The target is a SnoaL-like domain-containing protein from Flavobacteriaceae.

Target sequence: MKSATDFVTAFNNFDWTTFRASFTDDATIFYPFWNQAGRMQGKSELKTIWLTIFPEFVDTKNTRKLKINPKDINIQLYPQTAIVTFHLGNGVERLSRRTLVMVKENENWKIAHLHASSVSENKK

Starting nanobody, numbered sequentially along the chain: QVQLVESGGGVVQPGRSLRLSCAASGSISGILEIGWYRQAPGKQRELVASIVIFLEDYNYADSVKGRFTISRDNSKNTMYLQMNSLKPEDTAVYYCYAIKLLPRGRYSIERVAYWGQGTQVTVSS

Modelled complex:
């Protein structure tokens, strides 16, 4: 899935233009925040919240890059929809899960929903 | 409020190793990033190593790659910096840090940094 690869690459490089373009206009996101109950709704909330979490996306002096490395990637493909699941971490002791619900807009696949979860902080 | 306490600093000869520890306590949910900075006399504080927790993203300064390893033990709420093949230029005060996200409302999150008090590492012949 080229669009899922482009999304991870854009995140690793803090490429805001490509990162933001990976989402539909009405995309929703669940991300694990302390006491944060809300769903991020739409590209306006994405910009406000995501740039607070990762200010490197707009810092012109930034040279930092991330090394996000999806593992155990699975794709369920339907005519106009795809569900992409993967994890981050070693899959044994630490596990962080991701789900992308993707939709096809013209010839481009875009993220309509991102769910991020992780194993409890107290996991053995 | 997050409290961070470093330990493990000291004076060592070049080529030797040290292991720094950073114990975290208090309200530790919502931590985005943890890591180590160092500050040598007369220089700006510089990043040594970091973990962005739910990205499982580990980063190191070029000057320490291959020599230093950051790790964590979630059961003890403690992170470590294993420093091997120490050089005189590694002499600095080492600070552990944590970045926590504090929700302020549906559209507002505050990004807050917490710092330890620092531990001295001195590498000299």

All structures and outcomes here are model predictions, not experimental measurements.

## Design 1: position 50

Problem: In the starting nanobody, our first reference, Ser50 in CDR2 only grazes target Arg64. What does p.Ser50Gln do?

Solution: It is predicted to be harmless, with no clear gain, so the reference stays. The longer glutamine hydrogen-bonds to Arg64, but binder Arg106 loses its salt bridge to target Glu45.

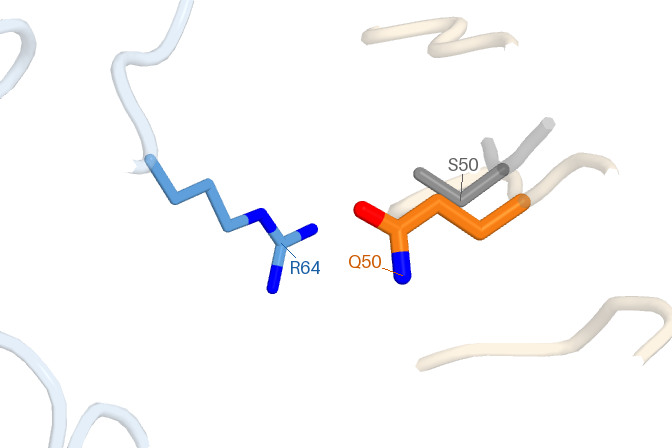
p.Ser50Gln beside target Arg64, with the old side chain gray, the new one orange and target residues blue. These views use one predicted model apiece and draw its polar contacts as dashes; only those that persist from model to model count as bonds in the text.

## Design 2: position 101

Problem: Leu101 in CDR3 rests against target Phe33 and Ile53. How does p.Leu101Arg fare?

Solution: Predicted affinity decreases sharply, and leucine stays. No reliable pose emerges, but burying a charge against these nonpolar residues is probably costly.

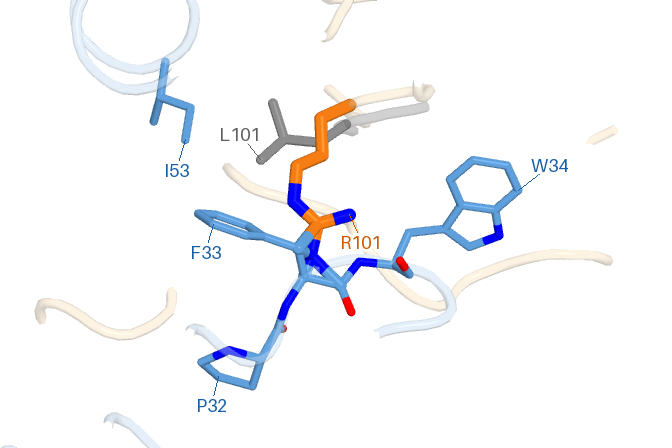
p.Leu101Arg with target Pro32, Phe33, Trp34 and Ile53.

## Design 3: position 32

Problem: Leu32 in CDR1 contacts target Ile53 and Phe54. What follows from p.Leu32Lys?

Solution: Predicted affinity hardly moves, and the reference stands. Lysine hydrogen-bonds to the Ile53 backbone, perhaps offsetting the lost packing.

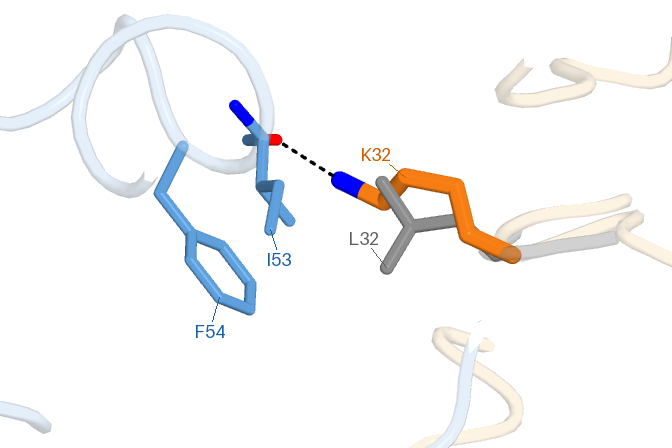
p.Leu32Lys with target Ile53 and Phe54.

## Design 4: positions 55 and 107

Problem: Leu55 in CDR2 nestles against target Phe11, Phe54 and Ile68, while Tyr107 in CDR3 touches and hydrogen-bonds to target Glu45. What do p.Leu55His and p.Tyr107Gln do together?

Solution: The pair is predicted to impair binding and is dropped. The pose is uncertain. Polar histidine may suit that hydrophobic pocket poorly, though either substitution could be responsible.

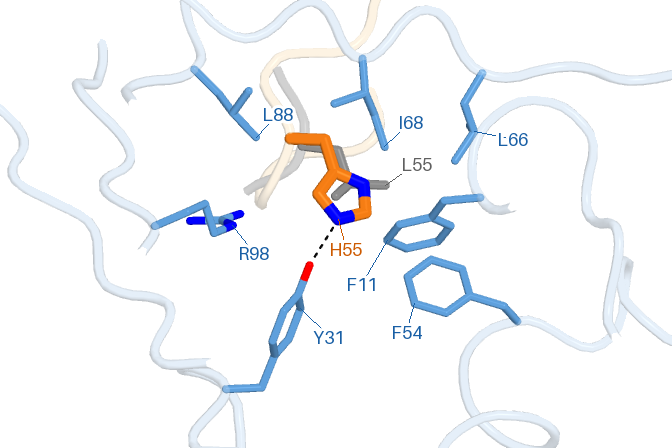
p.Leu55His among target Phe11, Tyr31, Phe54, Leu66, Ile68, Leu88 and Arg98.

## Design 5: positions 29 and 111

Problem: Ser29 in CDR1 has no steady partner. Arg111 in CDR3 lies against target Thr52 and Pro55 and hydrogen-bonds to the Ile53 backbone. What about p.Ser29Asp with p.Arg111Val?

Solution: This design is predicted to bind far worse and is discarded. It cannot be placed confidently. Valine lacks arginine's reach and side-chain hydrogen bonding, but the added negative charge may also matter.

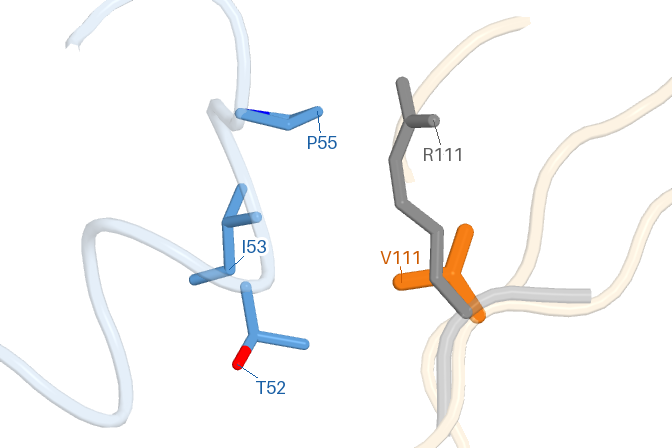
p.Arg111Val with target Thr52, Ile53 and Pro55.

## Design 6: positions 107 and 109

Problem: In CDR3, Tyr107 hydrogen-bonds to target Glu45 and Ile109 touches target Ile49. How do p.Tyr107Pro and p.Ile109His fare?

Solution: Together they are computed to be favorable and enter the reference. Pro107 sits against Glu45 and Thr48 of the target's helix. His109 keeps the Ile49 contact and hydrogen-bonds to target Gln36. Proline may stiffen the loop while histidine supplies a polar partner, but their contributions cannot be separated.

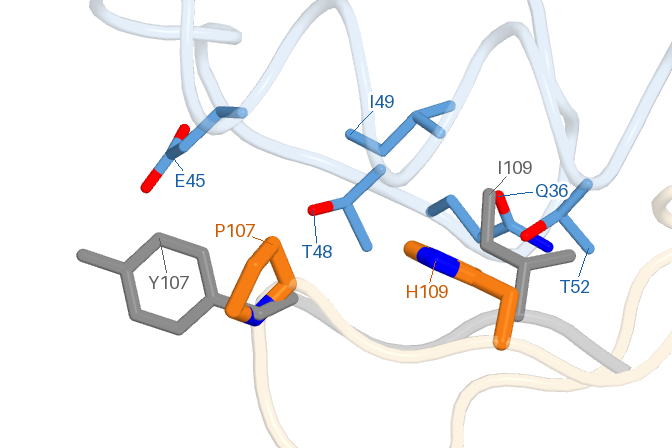
p.Tyr107Pro and p.Ile109His with target Gln36, Glu45, Thr48, Ile49 and Thr52.

## Design 7: positions 107 and 109

Problem: Pro107 now contacts target Glu45 and Thr48, and His109 contacts target Gln36 and Ile49. What do p.Pro107Tyr and p.His109Pro do?

Solution: Predicted affinity decreases, so the reference holds. Tyrosine regains its hydrogen bond to Glu45, while Pro109 touches target Trp34 and Thr52. Losing the Gln36 bond or moving the rigid proline may explain the decline.

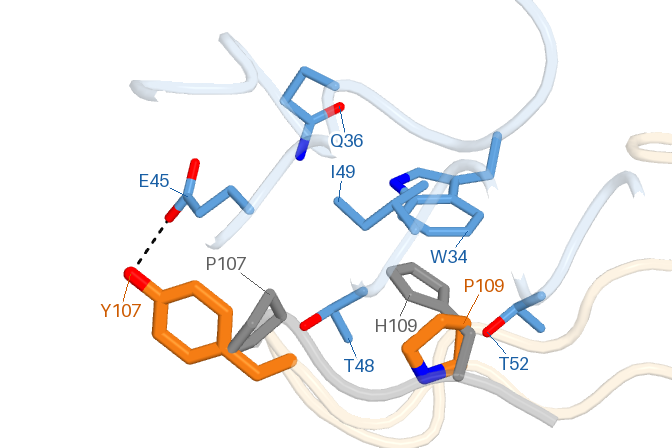
p.Pro107Tyr and p.His109Pro with target Trp34, Gln36, Glu45, Thr48, Ile49 and Thr52.

## Design 8: position 32

Problem: In this reference, Leu32 touches target Phe33 and Ile53. What is the effect of p.Leu32Phe?

Solution: It is predicted to improve binding and is carried forward. Phenylalanine contacts only Ile53, but binder Glu56 gains a hydrogen bond to target Ser96, and binder Arg111 again meets target Pro55. The larger ring may subtly reseat the nanobody.

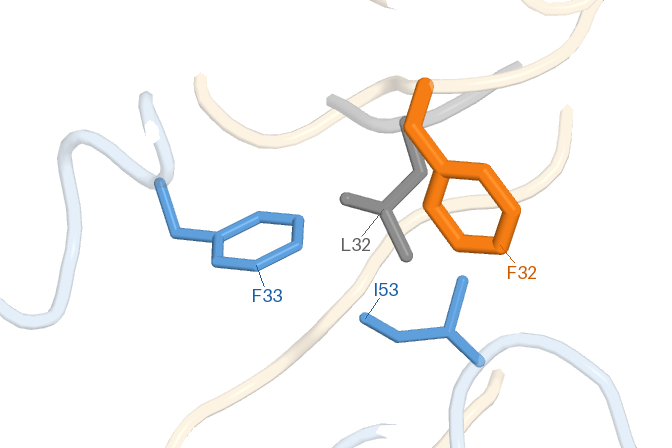
p.Leu32Phe with target Phe33 and Ile53.

## Design 9: positions 30 and 106

Problem: Gly30 in CDR1 brushes target Trp34. Arg106 in CDR3 forms a salt bridge with target Glu45 and a hydrogen bond to the Arg39 backbone. What comes of p.Gly30Asn with p.Arg106Phe?

Solution: The pair is computed to be neutral and is not kept. Asn30 touches target Asn35, and Phe106 spreads over target Trp34, Gln36, Gly38, Arg39, Met40 and Ile49. This packing may just balance the lost polar contacts, including binder Glu56's salt bridge to target Arg94.

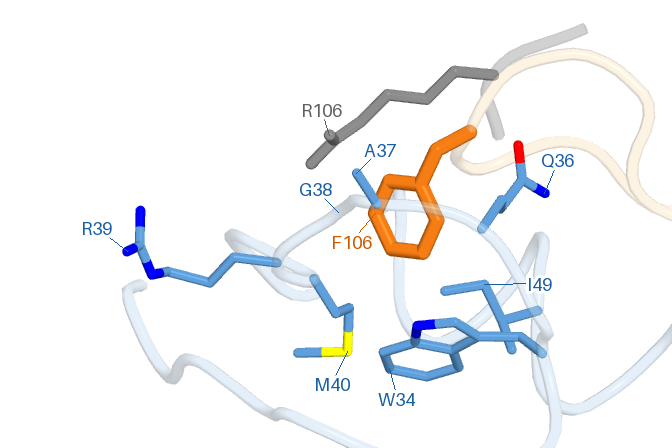
p.Arg106Phe with target Trp34, Gln36, Ala37, Gly38, Arg39, Met40 and Ile49.

## Design 10: position 102

Problem: Leu102 in CDR3 just reaches target Asn35. Does p.Leu102Ile matter?

Solution: Predicted affinity is essentially unchanged, and leucine remains. Isoleucine finds no steady partner, suggesting that this side chain contributes little.

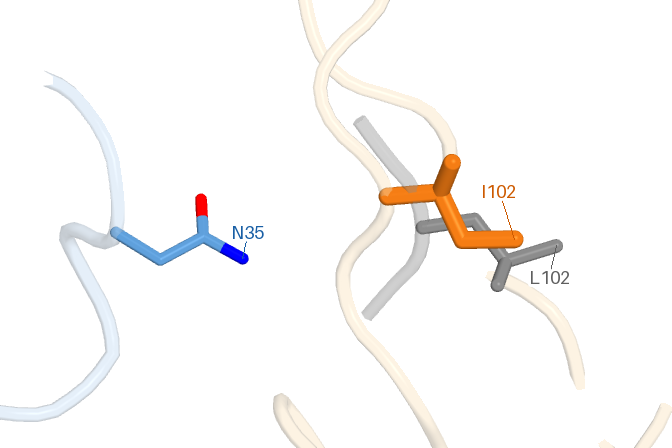
p.Leu102Ile near target Asn35.

## Design 11: positions 107 and 109

Problem: With binder Phe32 present, Pro107 still meets target Glu45 and Thr48, and His109 meets target Gln36 and Ile49. How do p.Pro107Tyr and p.His109Pro fare here?

Solution: They are predicted to be very harmful and are rejected. Tyr107 touches Glu45 without a hydrogen bond, and Pro109 contacts target Ile49 and Thr52. Binder Phe54 also loses target Ile53 and Phe54, so the disturbance appears to extend into CDR2.

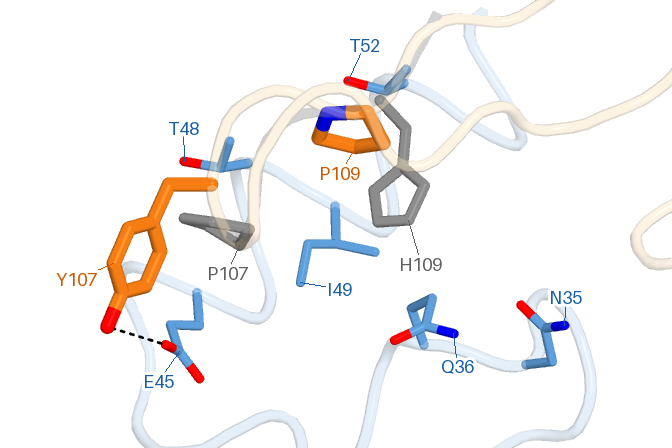
p.Pro107Tyr and p.His109Pro with target Asn35, Gln36, Glu45, Thr48, Ile49 and Thr52.

## Design 12: position 57

Problem: Asp57 in CDR2 touches target Leu66 and hydrogen-bonds to the Lys67 backbone. What does p.Asp57Val do?

Solution: The substitution is computed to be unfavorable, and aspartate stays. Valine contacts target Ile68, but its side chain cannot hydrogen-bond, and neighboring binder Glu56 loses its bond to target Ser96. Polar anchoring seems more useful here than nonpolar contact.

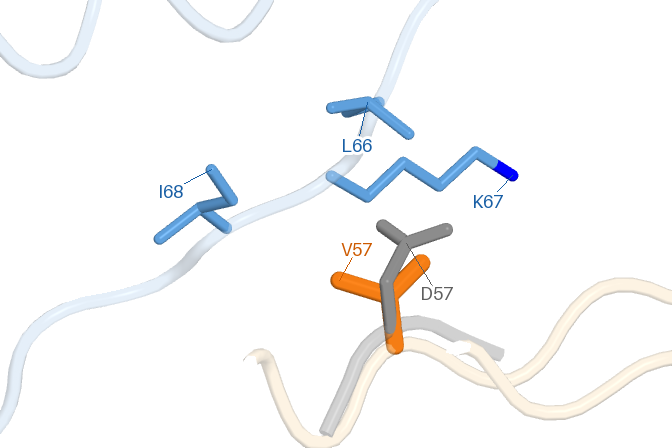
p.Asp57Val with target Leu66, Lys67 and Ile68.

## Design 13: positions 56 and 103

Problem: Glu56 in CDR2 lies on target Leu88 and Gly89, forms a salt bridge with Arg94 and hydrogen-bonds to Ser96. Pro103 in CDR3 touches target Asn35. What about p.Glu56Asp with p.Pro103Thr?

Solution: The design is predicted to bind worse and is set aside. Asp56 bonds to the Gly89 backbone but misses Arg94 and Ser96, probably because it is shorter. Thr103 has no steady contact, so either change could carry the cost.

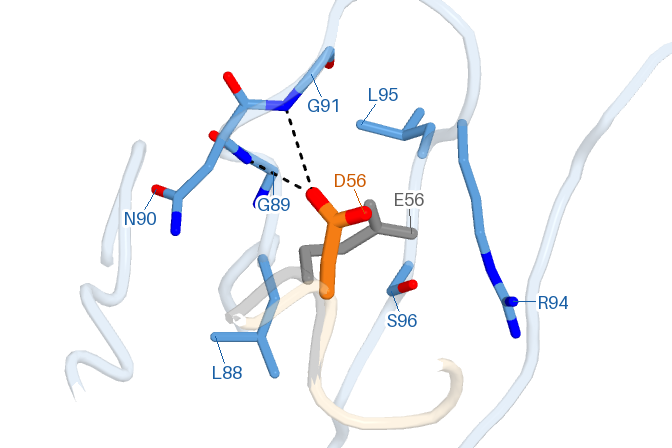
p.Glu56Asp with target Leu88, Gly89, Asn90, Gly91, Arg94, Leu95 and Ser96.

## Design 14: positions 32 and 109

Problem: Phe32 contacts target Ile53, while His109 touches target Ile49 and hydrogen-bonds to Gln36. What follows from p.Phe32Leu with p.His109Ser?

Solution: The combination is predicted to be harmful, leaving the reference unchanged. Leu32 touches target Phe33 and Ile53, while little Ser109 only skims target Trp34, Gln36 and Thr52. Undoing Design 8 probably contributes, and losing histidine's contacts may add to it.

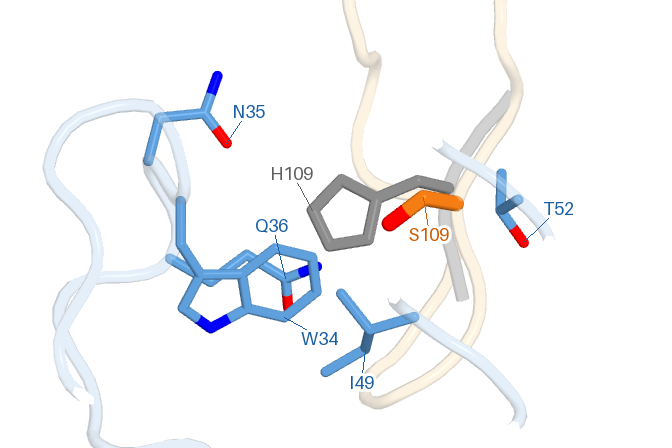
p.His109Ser with target Trp34, Asn35, Gln36, Ile49 and Thr52.

## Design 15: positions 30 and 50

Problem: Gly30 makes only glancing contact with target Trp34, as does Ser50 with target Arg64. What do p.Gly30Asn and p.Ser50Gln do together?

Solution: Predicted affinity increases, and both join the reference. Asn30 rests on target Phe33 and hydrogen-bonds to Asn35, while Gln50 hydrogen-bonds to Arg64. Both amides plausibly bridge gaps that smaller residues left. Each appeared earlier in a design with no predicted gain, so context may matter and neither earns sole credit.

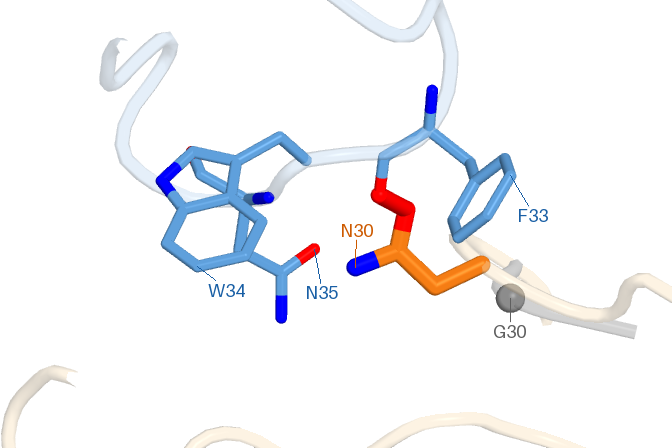
p.Gly30Asn with target Phe33, Trp34 and Asn35.

## What this target wants

Design 15 is the best overall, carrying p.Gly30Asn, p.Leu32Phe, p.Ser50Gln, p.Tyr107Pro and p.Ile109His. It is predicted to bind far better than the starting nanobody, with moderate confidence in the interface.

Final sequence: QVQLVESGGGVVQPGRSLRLSCAASGSISNIFEIGWYRQAPGKQRELVAQIVIFLEDYNYADSVKGRFTISRDNSKNTMYLQMNSLKPEDTAVYYCYAIKLLPRGRPSHERVAYWGQGTQVTVSS

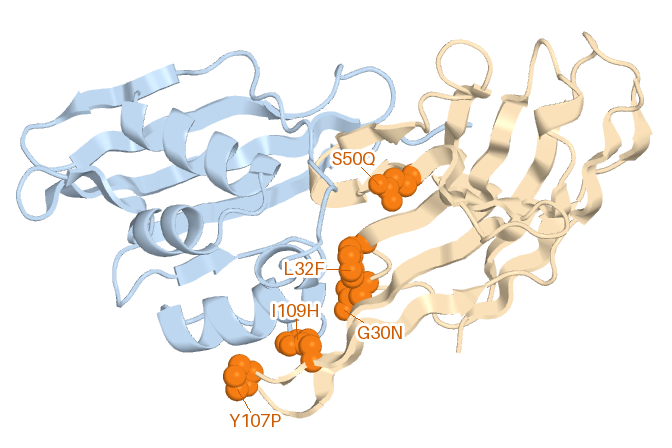
The final complex, with the target pale blue, the binder pale orange and side chains that differ from the start as orange spheres.

The predictions favor a hydrophobic center, with binder Phe32, Phe54, Leu55 and Leu101 covering target Phe11, Phe33, Ile53, Phe54 and Ile68. Around it they favor polar side chains long enough to reach their partners: binder Asn30 to target Asn35, Gln50 to Arg64, Glu56 to Arg94 and Ser96, Asp57 to the Lys67 backbone, and Arg111 to the Ile53 backbone. Against the target's helix around Ile49, they favor binder Pro107 with His109.

They disfavor arginine at binder position 101, valine at 57, and Tyr107 paired with Pro109. Histidine at 55, aspartate at 56, serine at 109 and valine at 111 also look risky, though each appears only alongside another substitution.